# Fitting a nanobody to an acidic helix and strand of acylphosphatase

How can a binder cover exposed hydrophobic side chains when they lie among carboxylates that are costly to strip of water? This was the problem posed by a site on an acylphosphatase from Gammaproteobacteria, where an acidic helix bearing a tryptophan ran beside a strand with backbone groups available for hydrogen bonding.

Target sequence: MTKRTIRVRVSGHVQGVGYREFVRRHAERWGLTGHAINQDDGAVEVIACGEATAIAELIDLLWEGPPAADVIEVSVEEATLIAPASFTTS

Starting nanobody (VHH) sequence: QVQLVETGGGLVQTGGSLRLSCKASGRTDSIYAVGWFRQAPGKERDFVAKIRWSSGSTTYADSVKGRFTISRDNASNMVYLLMNNLKPEDTAVYYCAALVERIITPRTSIFRIYWGQGTQVTVSS

Backbone model:
């Protein structure tokens, strides 16, 4: 059993297109906790914590996005500090 | 760093089949996944199918499940989309896209999306 926490920055046309809710819905289905937060520069930050296999599924999902999104780049960093109880958006 | 070229588009009748091909070249050893997207005139670009490079795991949009099959040829860096039982609503420009991983540090990776130029698929009724 291997838990991971990642911090992700998603850039492109990803705000105002339902991206955060798209991520939250799938994260909850896979048992991931964390958040998806709009950033001032137009990116979305995703923090996700859970099983390594679920994290891999999330990474695959992030470049799809909902129909209106246009993902250019996804930056993934391993993180060690935050273990939230649920998955939220803001 | 990665170039993608799509081929295999064309005009086909309803119920017909086409196979799209995507040739990846350049720094292909870092490909994480390849997928197909499509965009019909006046519509947003939609996900169609993807395949994880290392595992071969596949994912499909609900609208194409059971009709389309994505596959890869390990030896040639080719990805295929076999499209069966085509319908007029499948008419679109189909784009191949590659998700390429660059490891920046042991703890940090950047994934970038590279796009092909697209190939037209037209399904006549």
């Amino acid at each position: 059993m291997t838990k991971r926490t990642i911090r992700v920055r998603v850039s492109g046309h990803v705000q105002g297109v339902g991206y955060r809710e798209f991520v939250r819905r799938h994260a909850e289905r896979w048992g991931l906790t964390g958040h998806a937060i709009n950033q001032d520069d137009g990116a979305v930050e995703v923090i996700a914590c859970g099983e390594a296999t679920a994290i891999a599924e999330l990474i695959d999902l992030l470049w799809e996005g909902p129909p209106a999104a246009d993902v250019i780049e996804v930056s993934v960093e391993e993180a060690t500090l935050i273990a939230p109880a649920s998955f939220t958006t803001s | 760093q990665v170039q993608l070229v799509e081929t295999g588009g064309g005009l086909v009748q309803t119920g017909g089949s086409l196979r799209l091909s995507c040739k990846a070249s350049g720094r292909t050893d870092s490909i994480y996944a390849v997928g197909w997207f499509r965009q019909a005139p006046g519509k947003e670009r939609d996900f169609v199918a993807k395949i994880r490079w290392s595992s071969g795991s596949t994912t499909y949009a609900d609208s194409v499940k059971g009709r389309f099959t994505i596959s890869r040829d390990n030896a040639s860096n080719m990805v295929y989309l076999l499209m069966n039982n085509l319908k007029p609503e499948d008419t679109a420009v189909y784009y191949c896209a590659a998700l390429v991983e660059r490891i920046i540090t042991p703890r940090t990776s950047i994934f970038r999306i590279y796009w092909g130029q697209g190939t037209q698929v037209t399904v006549s009724s």

None of these binders was made or assayed, and all structures and binding effects were computed. Residues are numbered sequentially along each chain, without an antibody numbering scheme.

In the starting model, the binder's CDR3 lay along the target strand, with R107, S109, F111 and I113 making backbone hydrogen bonds to target E78, V76, V74 and I72, respectively. Binder A33, F37, K50, L99 and I113 surrounded target W63 on the helix, while K50 and R52 of CDR2 formed salt bridges with target E64 and D60. This design served as the first lead, and each mutant was built on the current lead and compared with it.

## Mutant 1: S109P

S109P in the binder was expected to lower affinity sharply. In CDR3, S109 had made a backbone hydrogen bond with target V76, but the proline mutant could not be placed reliably on the target. Proline lacks an amide hydrogen and restricts the backbone, so it plausibly disrupted the strand pairing. Serine was retained.

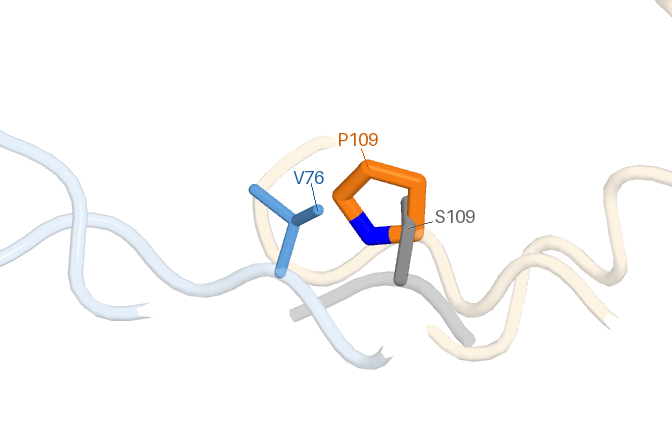
Binder S109P beside target V76, with the old side chain in gray, the new one in orange and the target in blue. In every panel, a dashed line is a polar contact in that particular model; the text follows the consensus of the predictions, so the two can differ.

## Mutant 2: F111S

The F111S mutant was predicted to bind more weakly than the current lead. The CDR3 phenylalanine had rested against target I59, V74 and V76, bridging helix and strand, while its backbone bonded to V74. Serine gave no dependable model of the complex, though so small and polar a residue would be expected to cover this hydrophobic patch poorly. The lead was unchanged.

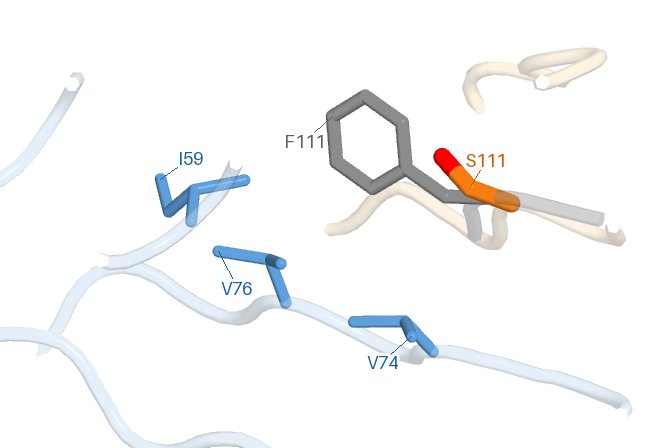
Binder F111S with target I59, V74 and V76.

## Mutant 3: V34L

V34L probably made little difference to modelled binding and was not kept. Both valine and leucine at this CDR1 position only grazed target W63, suggesting that the extra carbon had little to engage. The salt bridge from binder R45 to target D70 disappeared without an evident net cost.

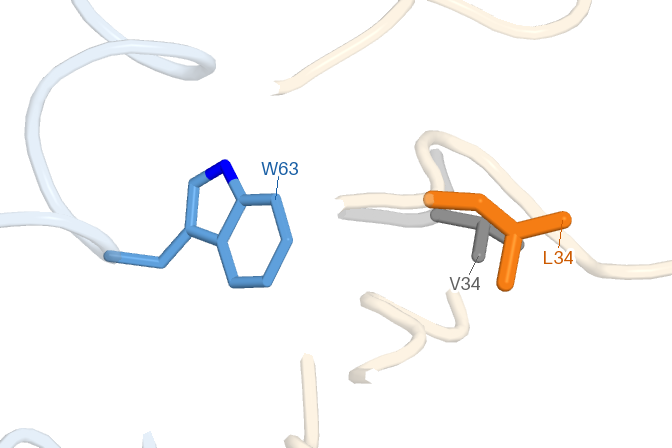
Binder V34L near target W63.

## Mutant 4: R107M

R107M was expected to leave affinity about intact, and the lead stayed as it was. Like arginine, methionine at this CDR3 position lay against target E78 and made a backbone hydrogen bond to it. An arginine beside a glutamate might suggest a salt bridge, but none had been modelled, which may be why the charge seemed dispensable.

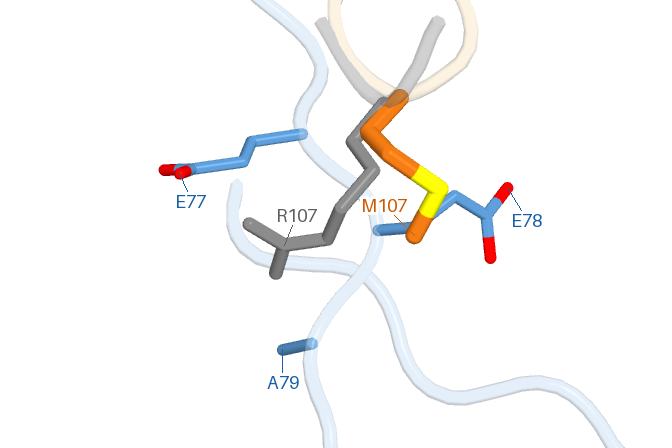
Binder R107M with target E77, E78 and A79.

## Mutant 5: G35D

The G35D mutant showed far weaker predicted binding than the current lead and was dropped. G35 in CDR1 had made only glancing contact with target W63, and with aspartate the binding arrangement became uncertain. Glycine may have been occupying a space too tight for a side chain, especially a charged one next to an indole ring.

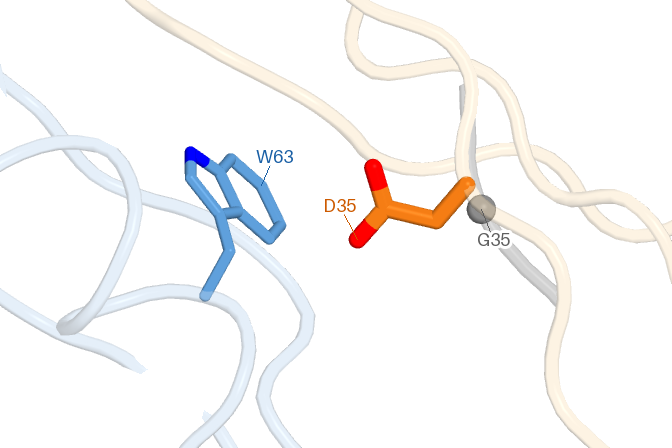
Binder G35D near target W63.

## Mutant 6: L99M and I110V

Together, L99M and I110V improved computed binding, and this mutant became the current lead. Both CDR3 positions kept their partners: methionine lay against target W63 as leucine had, and valine touched target E73 and S75 as isoleucine had. Elsewhere, binder Y32 gained a hydrogen bond to target D60. Flexible methionine may have fitted the indole better, or the smaller valine may have suited its polar neighbours, but neither replacement was examined alone, so the credit belonged to the pair.

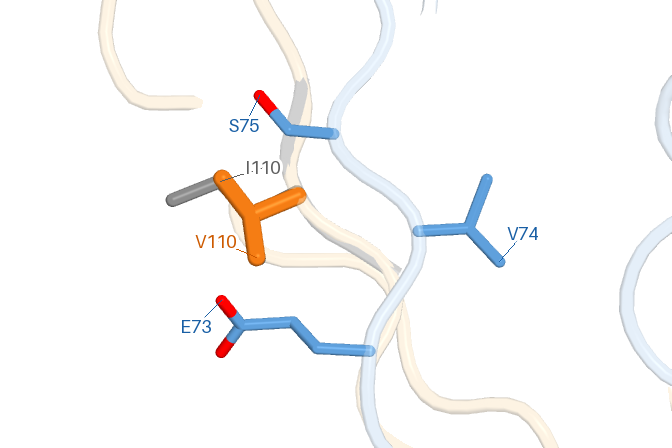
Binder I110V with target E73, V74 and S75.

## Mutant 7: I113L

I113L was expected to lower affinity and was not adopted. In the current lead, this CDR3 isoleucine nestled against target W63, V71 and I72. Leucine still reached W63 and V71 and kept the backbone hydrogen bond to I72, but no longer packed against that residue. Because the side chains are isomers, the position of the branch seemed to matter more than hydrophobicity alone.

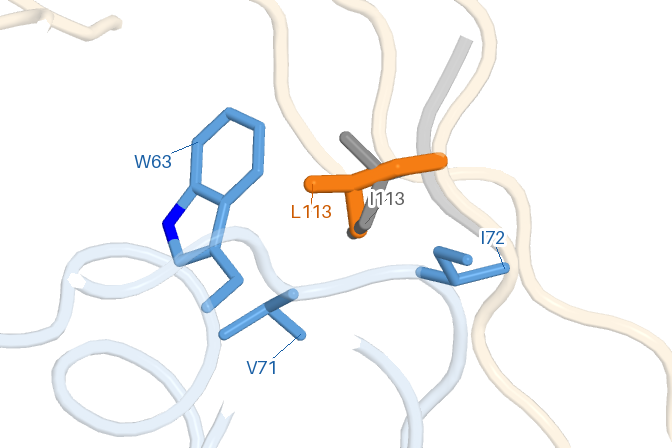
Binder I113L with target W63, V71 and I72.

## Mutant 8: F111M

The F111M mutant was predicted to bind far more weakly than the current lead. Methionine preserved the backbone hydrogen bond to target V74 but lost the ring's packing against target I59, V74 and V76, and binder A33 lost contact with target W63. Taken with the serine mutant, this suggested that the patch needed a broad, rigid hydrophobic surface. Phenylalanine stayed.

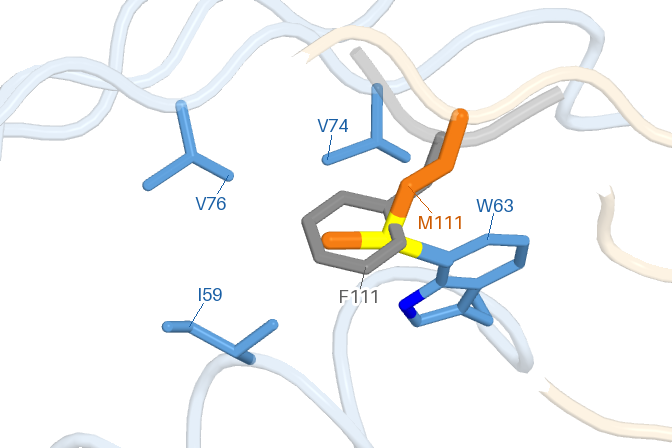
Binder F111M with target I59, W63, V74 and V76.

## Mutant 9: Y32K

Y32K made no appreciable difference to modelled binding and was not carried forward. The CDR1 tyrosine had hydrogen-bonded to target D60, whereas lysine found no lasting partner. Meanwhile, binder F37 gained contact with target W63, and binder R52 formed a salt bridge with target E57. These gains, or the added positive charge near an acidic helix, may have offset the loss.

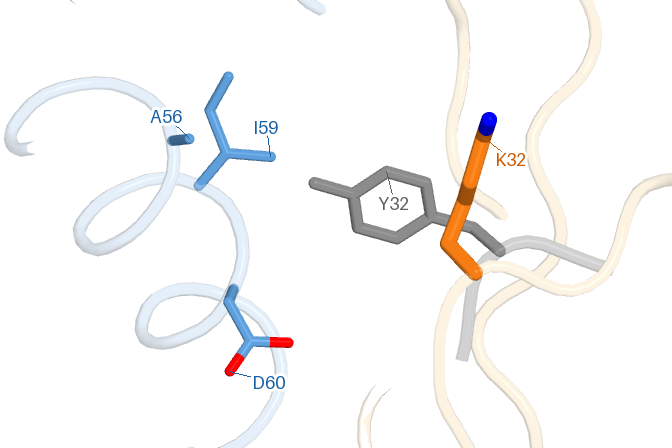
Binder Y32K with target A56, I59 and D60.

## Mutant 10: S109T

S109T was expected to raise affinity, and it joined L99M and I110V in the current lead. Threonine made the same backbone hydrogen bond to target V76 as serine, so the contacts did not explain the gain. One possibility was that threonine, whose β-branch favors an extended backbone, steadied the CDR3 strand that proline had apparently disturbed.

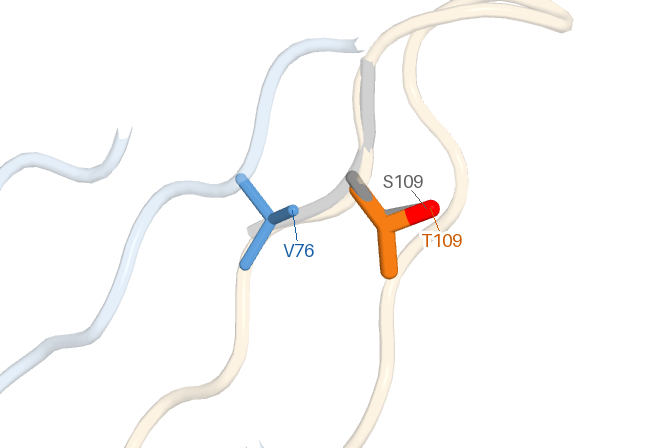
Binder S109T beside target V76.

## Mutant 11: Y32L

The Y32L mutant showed much weaker predicted binding than the current lead and was set aside. Leucine lost the tyrosine's hydrogen bond to target D60 and made no persistent contact of its own. Lysine had lost the same bond without penalty, albeit in an earlier lead, so that loss was an incomplete explanation. Perhaps the acidic surroundings accepted a polar or positive side chain more readily than a purely hydrophobic one.

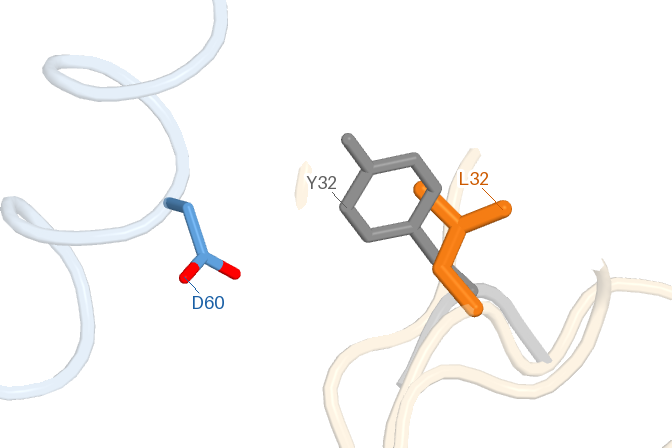
Binder Y32L near target D60.

## Mutant 12: K50Y and T108L

K50Y with T108L severely impaired computed binding, and neither was kept. K50 in CDR2 had hydrogen-bonded to the backbone of target D60, lain against W63 and formed a salt bridge with E64. T108 in CDR3 had only brushed target S75, V76 and E77. The mutant yielded no trustworthy arrangement on the target. Losing the lysine's interactions was a plausible cause, but the effects of the two replacements could not be separated.

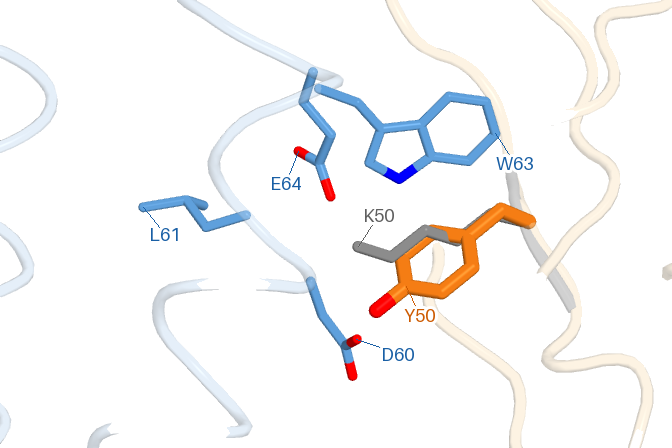
Binder K50Y, laid onto the earlier design's pose, with target D60, L61, W63 and E64.

## Mutant 13: K50V

K50V was expected to lower affinity greatly, so lysine remained. Valine still touched target W63 but could supply neither the hydrogen bond to the target D60 backbone nor the salt bridge with target E64. This single replacement suggested that lysine suited the helix through both of its parts: a hydrocarbon stem for the indole and a charged tip for the nearby oxygens.

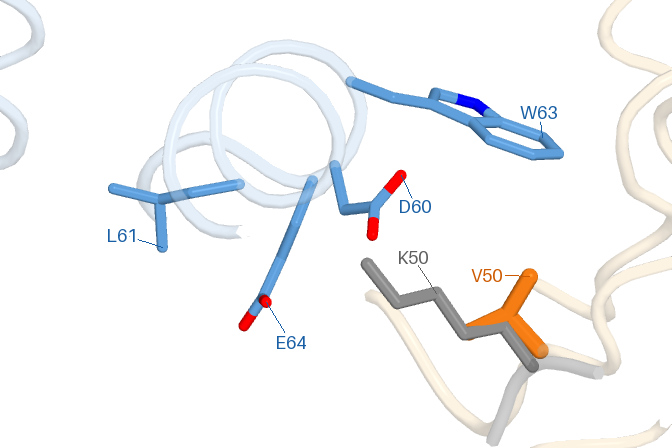
Binder K50V with target D60, L61, W63 and E64.

## Mutant 14: I113L in the T109 background

The I113L mutant, now built on the lead containing T109, was again predicted to bind more weakly and was discarded. Leucine kept contact with target V71 and the backbone bond to I72, but lost isoleucine's packing against target W63 and I72. The repeat strengthened the inference that side-chain shape mattered here.

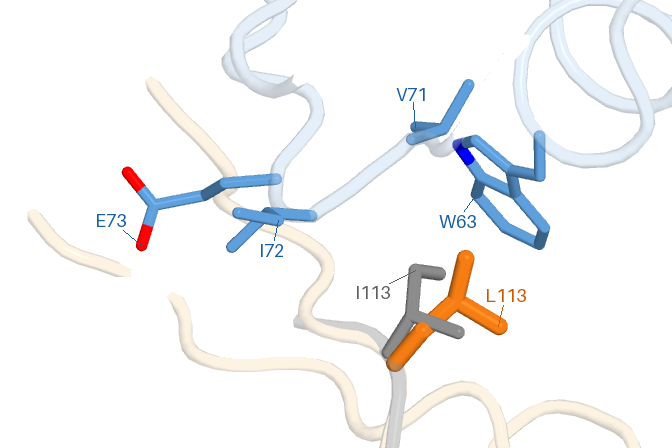
Binder I113L with target W63, V71, I72 and E73.

## Mutant 15: Y32L and I113N

Y32L with I113N greatly impaired modelled binding, leaving the lead unchanged. Binder L32 again lacked the hydrogen bond to target D60. Binder N113 kept contact with target W63 and the backbone bond to I72, but exchanged packing against target V71 and I72 for hydrogen bonds to W63 and the V71 backbone. Binder F37 gained contact with target W63, and binder K50 traded its bond to the target D60 backbone for a salt bridge with that residue.

New hydrogen bonds need not help, since polar groups give up water to form them. However, Y32L alone had already carried a large predicted penalty, so the asparagine's own effect remained unknown.

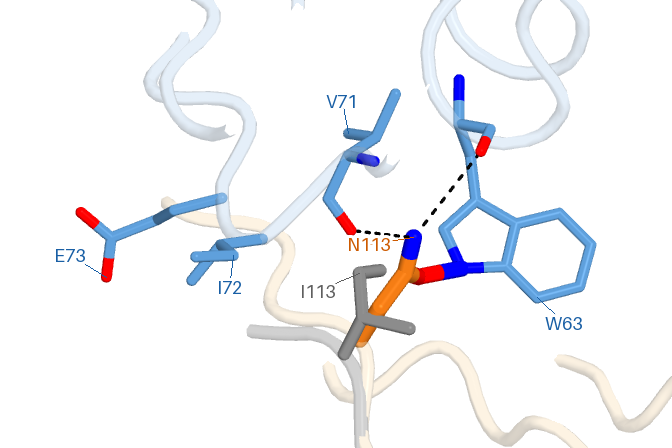
Binder I113N with target W63, V71, I72 and E73.

## Mutant 16: A33L

A33L was expected to raise affinity substantially and entered the current lead. Alanine in CDR1 had touched target W63, whereas leucine reached both W63 and D60. Elsewhere, binder Y32 gained packing against target D60, binder F37 met target W63, and binder R112 formed a salt bridge with target E73, although binder I113 lost contact with target V71. The larger side chain plausibly filled spare room against the helix and helped its neighbours settle.

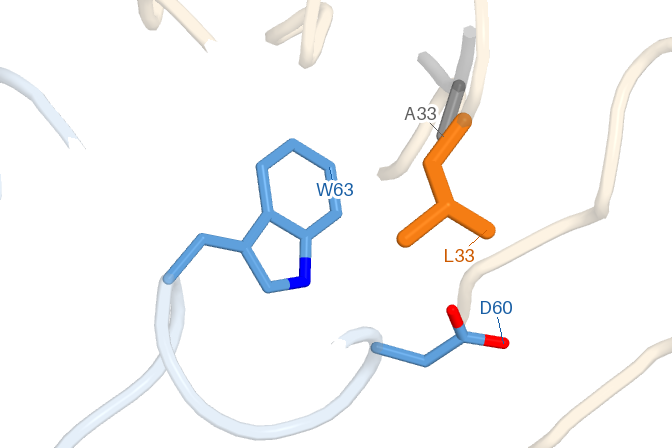
Binder A33L with target D60 and W63.

## Mutant 17: R107E and I113F

The mutant carrying R107E and I113F showed far weaker predicted binding than the current lead and was not kept. Binder E107 retained its packing and backbone bond with target E78. Binder F113 kept isoleucine's contacts with target W63 and I72 and added V71 and V74. However, binder E44 lost contact with target A68, and binder K50 lost its bond to the target D60 backbone. Glutamate may have been repelled by the acidic strand, or the bulky ring may have shifted the interface, but the pair did not reveal which.

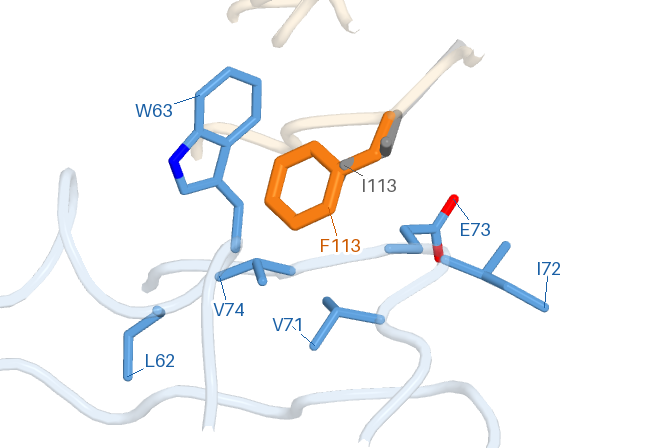
Binder I113F with target L62, W63, V71, I72, E73 and V74.

## The final design: A33L, L99M, S109T and I110V

Mutant 16 was the best design overall, with a confidently modelled interface and far stronger predicted binding than the starting nanobody.

Final sequence: QVQLVETGGGLVQTGGSLRLSCKASGRTDSIYLVGWFRQAPGKERDFVAKIRWSSGSTTYADSVKGRFTISRDNASNMVYLLMNNLKPEDTAVYYCAAMVERIITPRTTVFRIYWGQGTQVTVSS

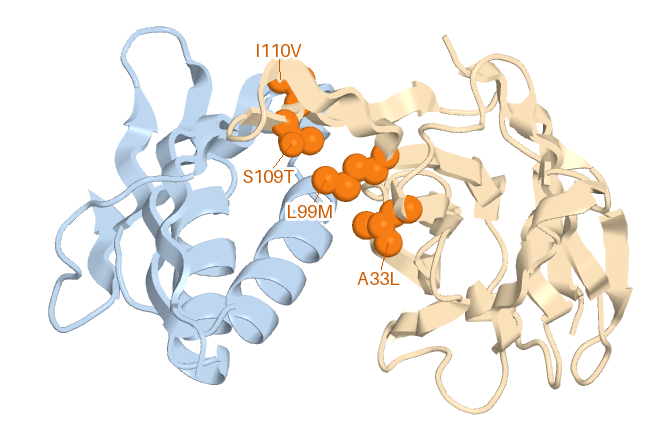
The whole final complex, with the target in pale blue, the binder in pale orange and the side chains that differ from the start as orange spheres.

## What this target wanted from a binder

Along the target strand, the predictions favored an extended CDR3 paired through the backbones of binder residues 107, 109, 111 and 113. They preferred β-branched threonine at 109, an aromatic ring at 111 to cover target I59, V74 and V76, and isoleucine over leucine at 113. A positive charge at binder 107 appeared optional.

Against the helix, they favored enclosing target W63 while satisfying the surrounding acids. In the binder, this meant hydrophobic leucine at 33, lysine at 50 to reach target D60 and E64, and tyrosine or lysine at 32. Binder M99 and V110 were favored as a pair.

The binder replacements to avoid, on these predictions, were proline at 109, serine or methionine at 111, aspartate at 35, valine at 50, and leucine at 32 or 113. Added hydrophobic bulk was favored where it appeared to fill room beside the target tryptophan while preserving the strand pairing and the polar contacts with the helix.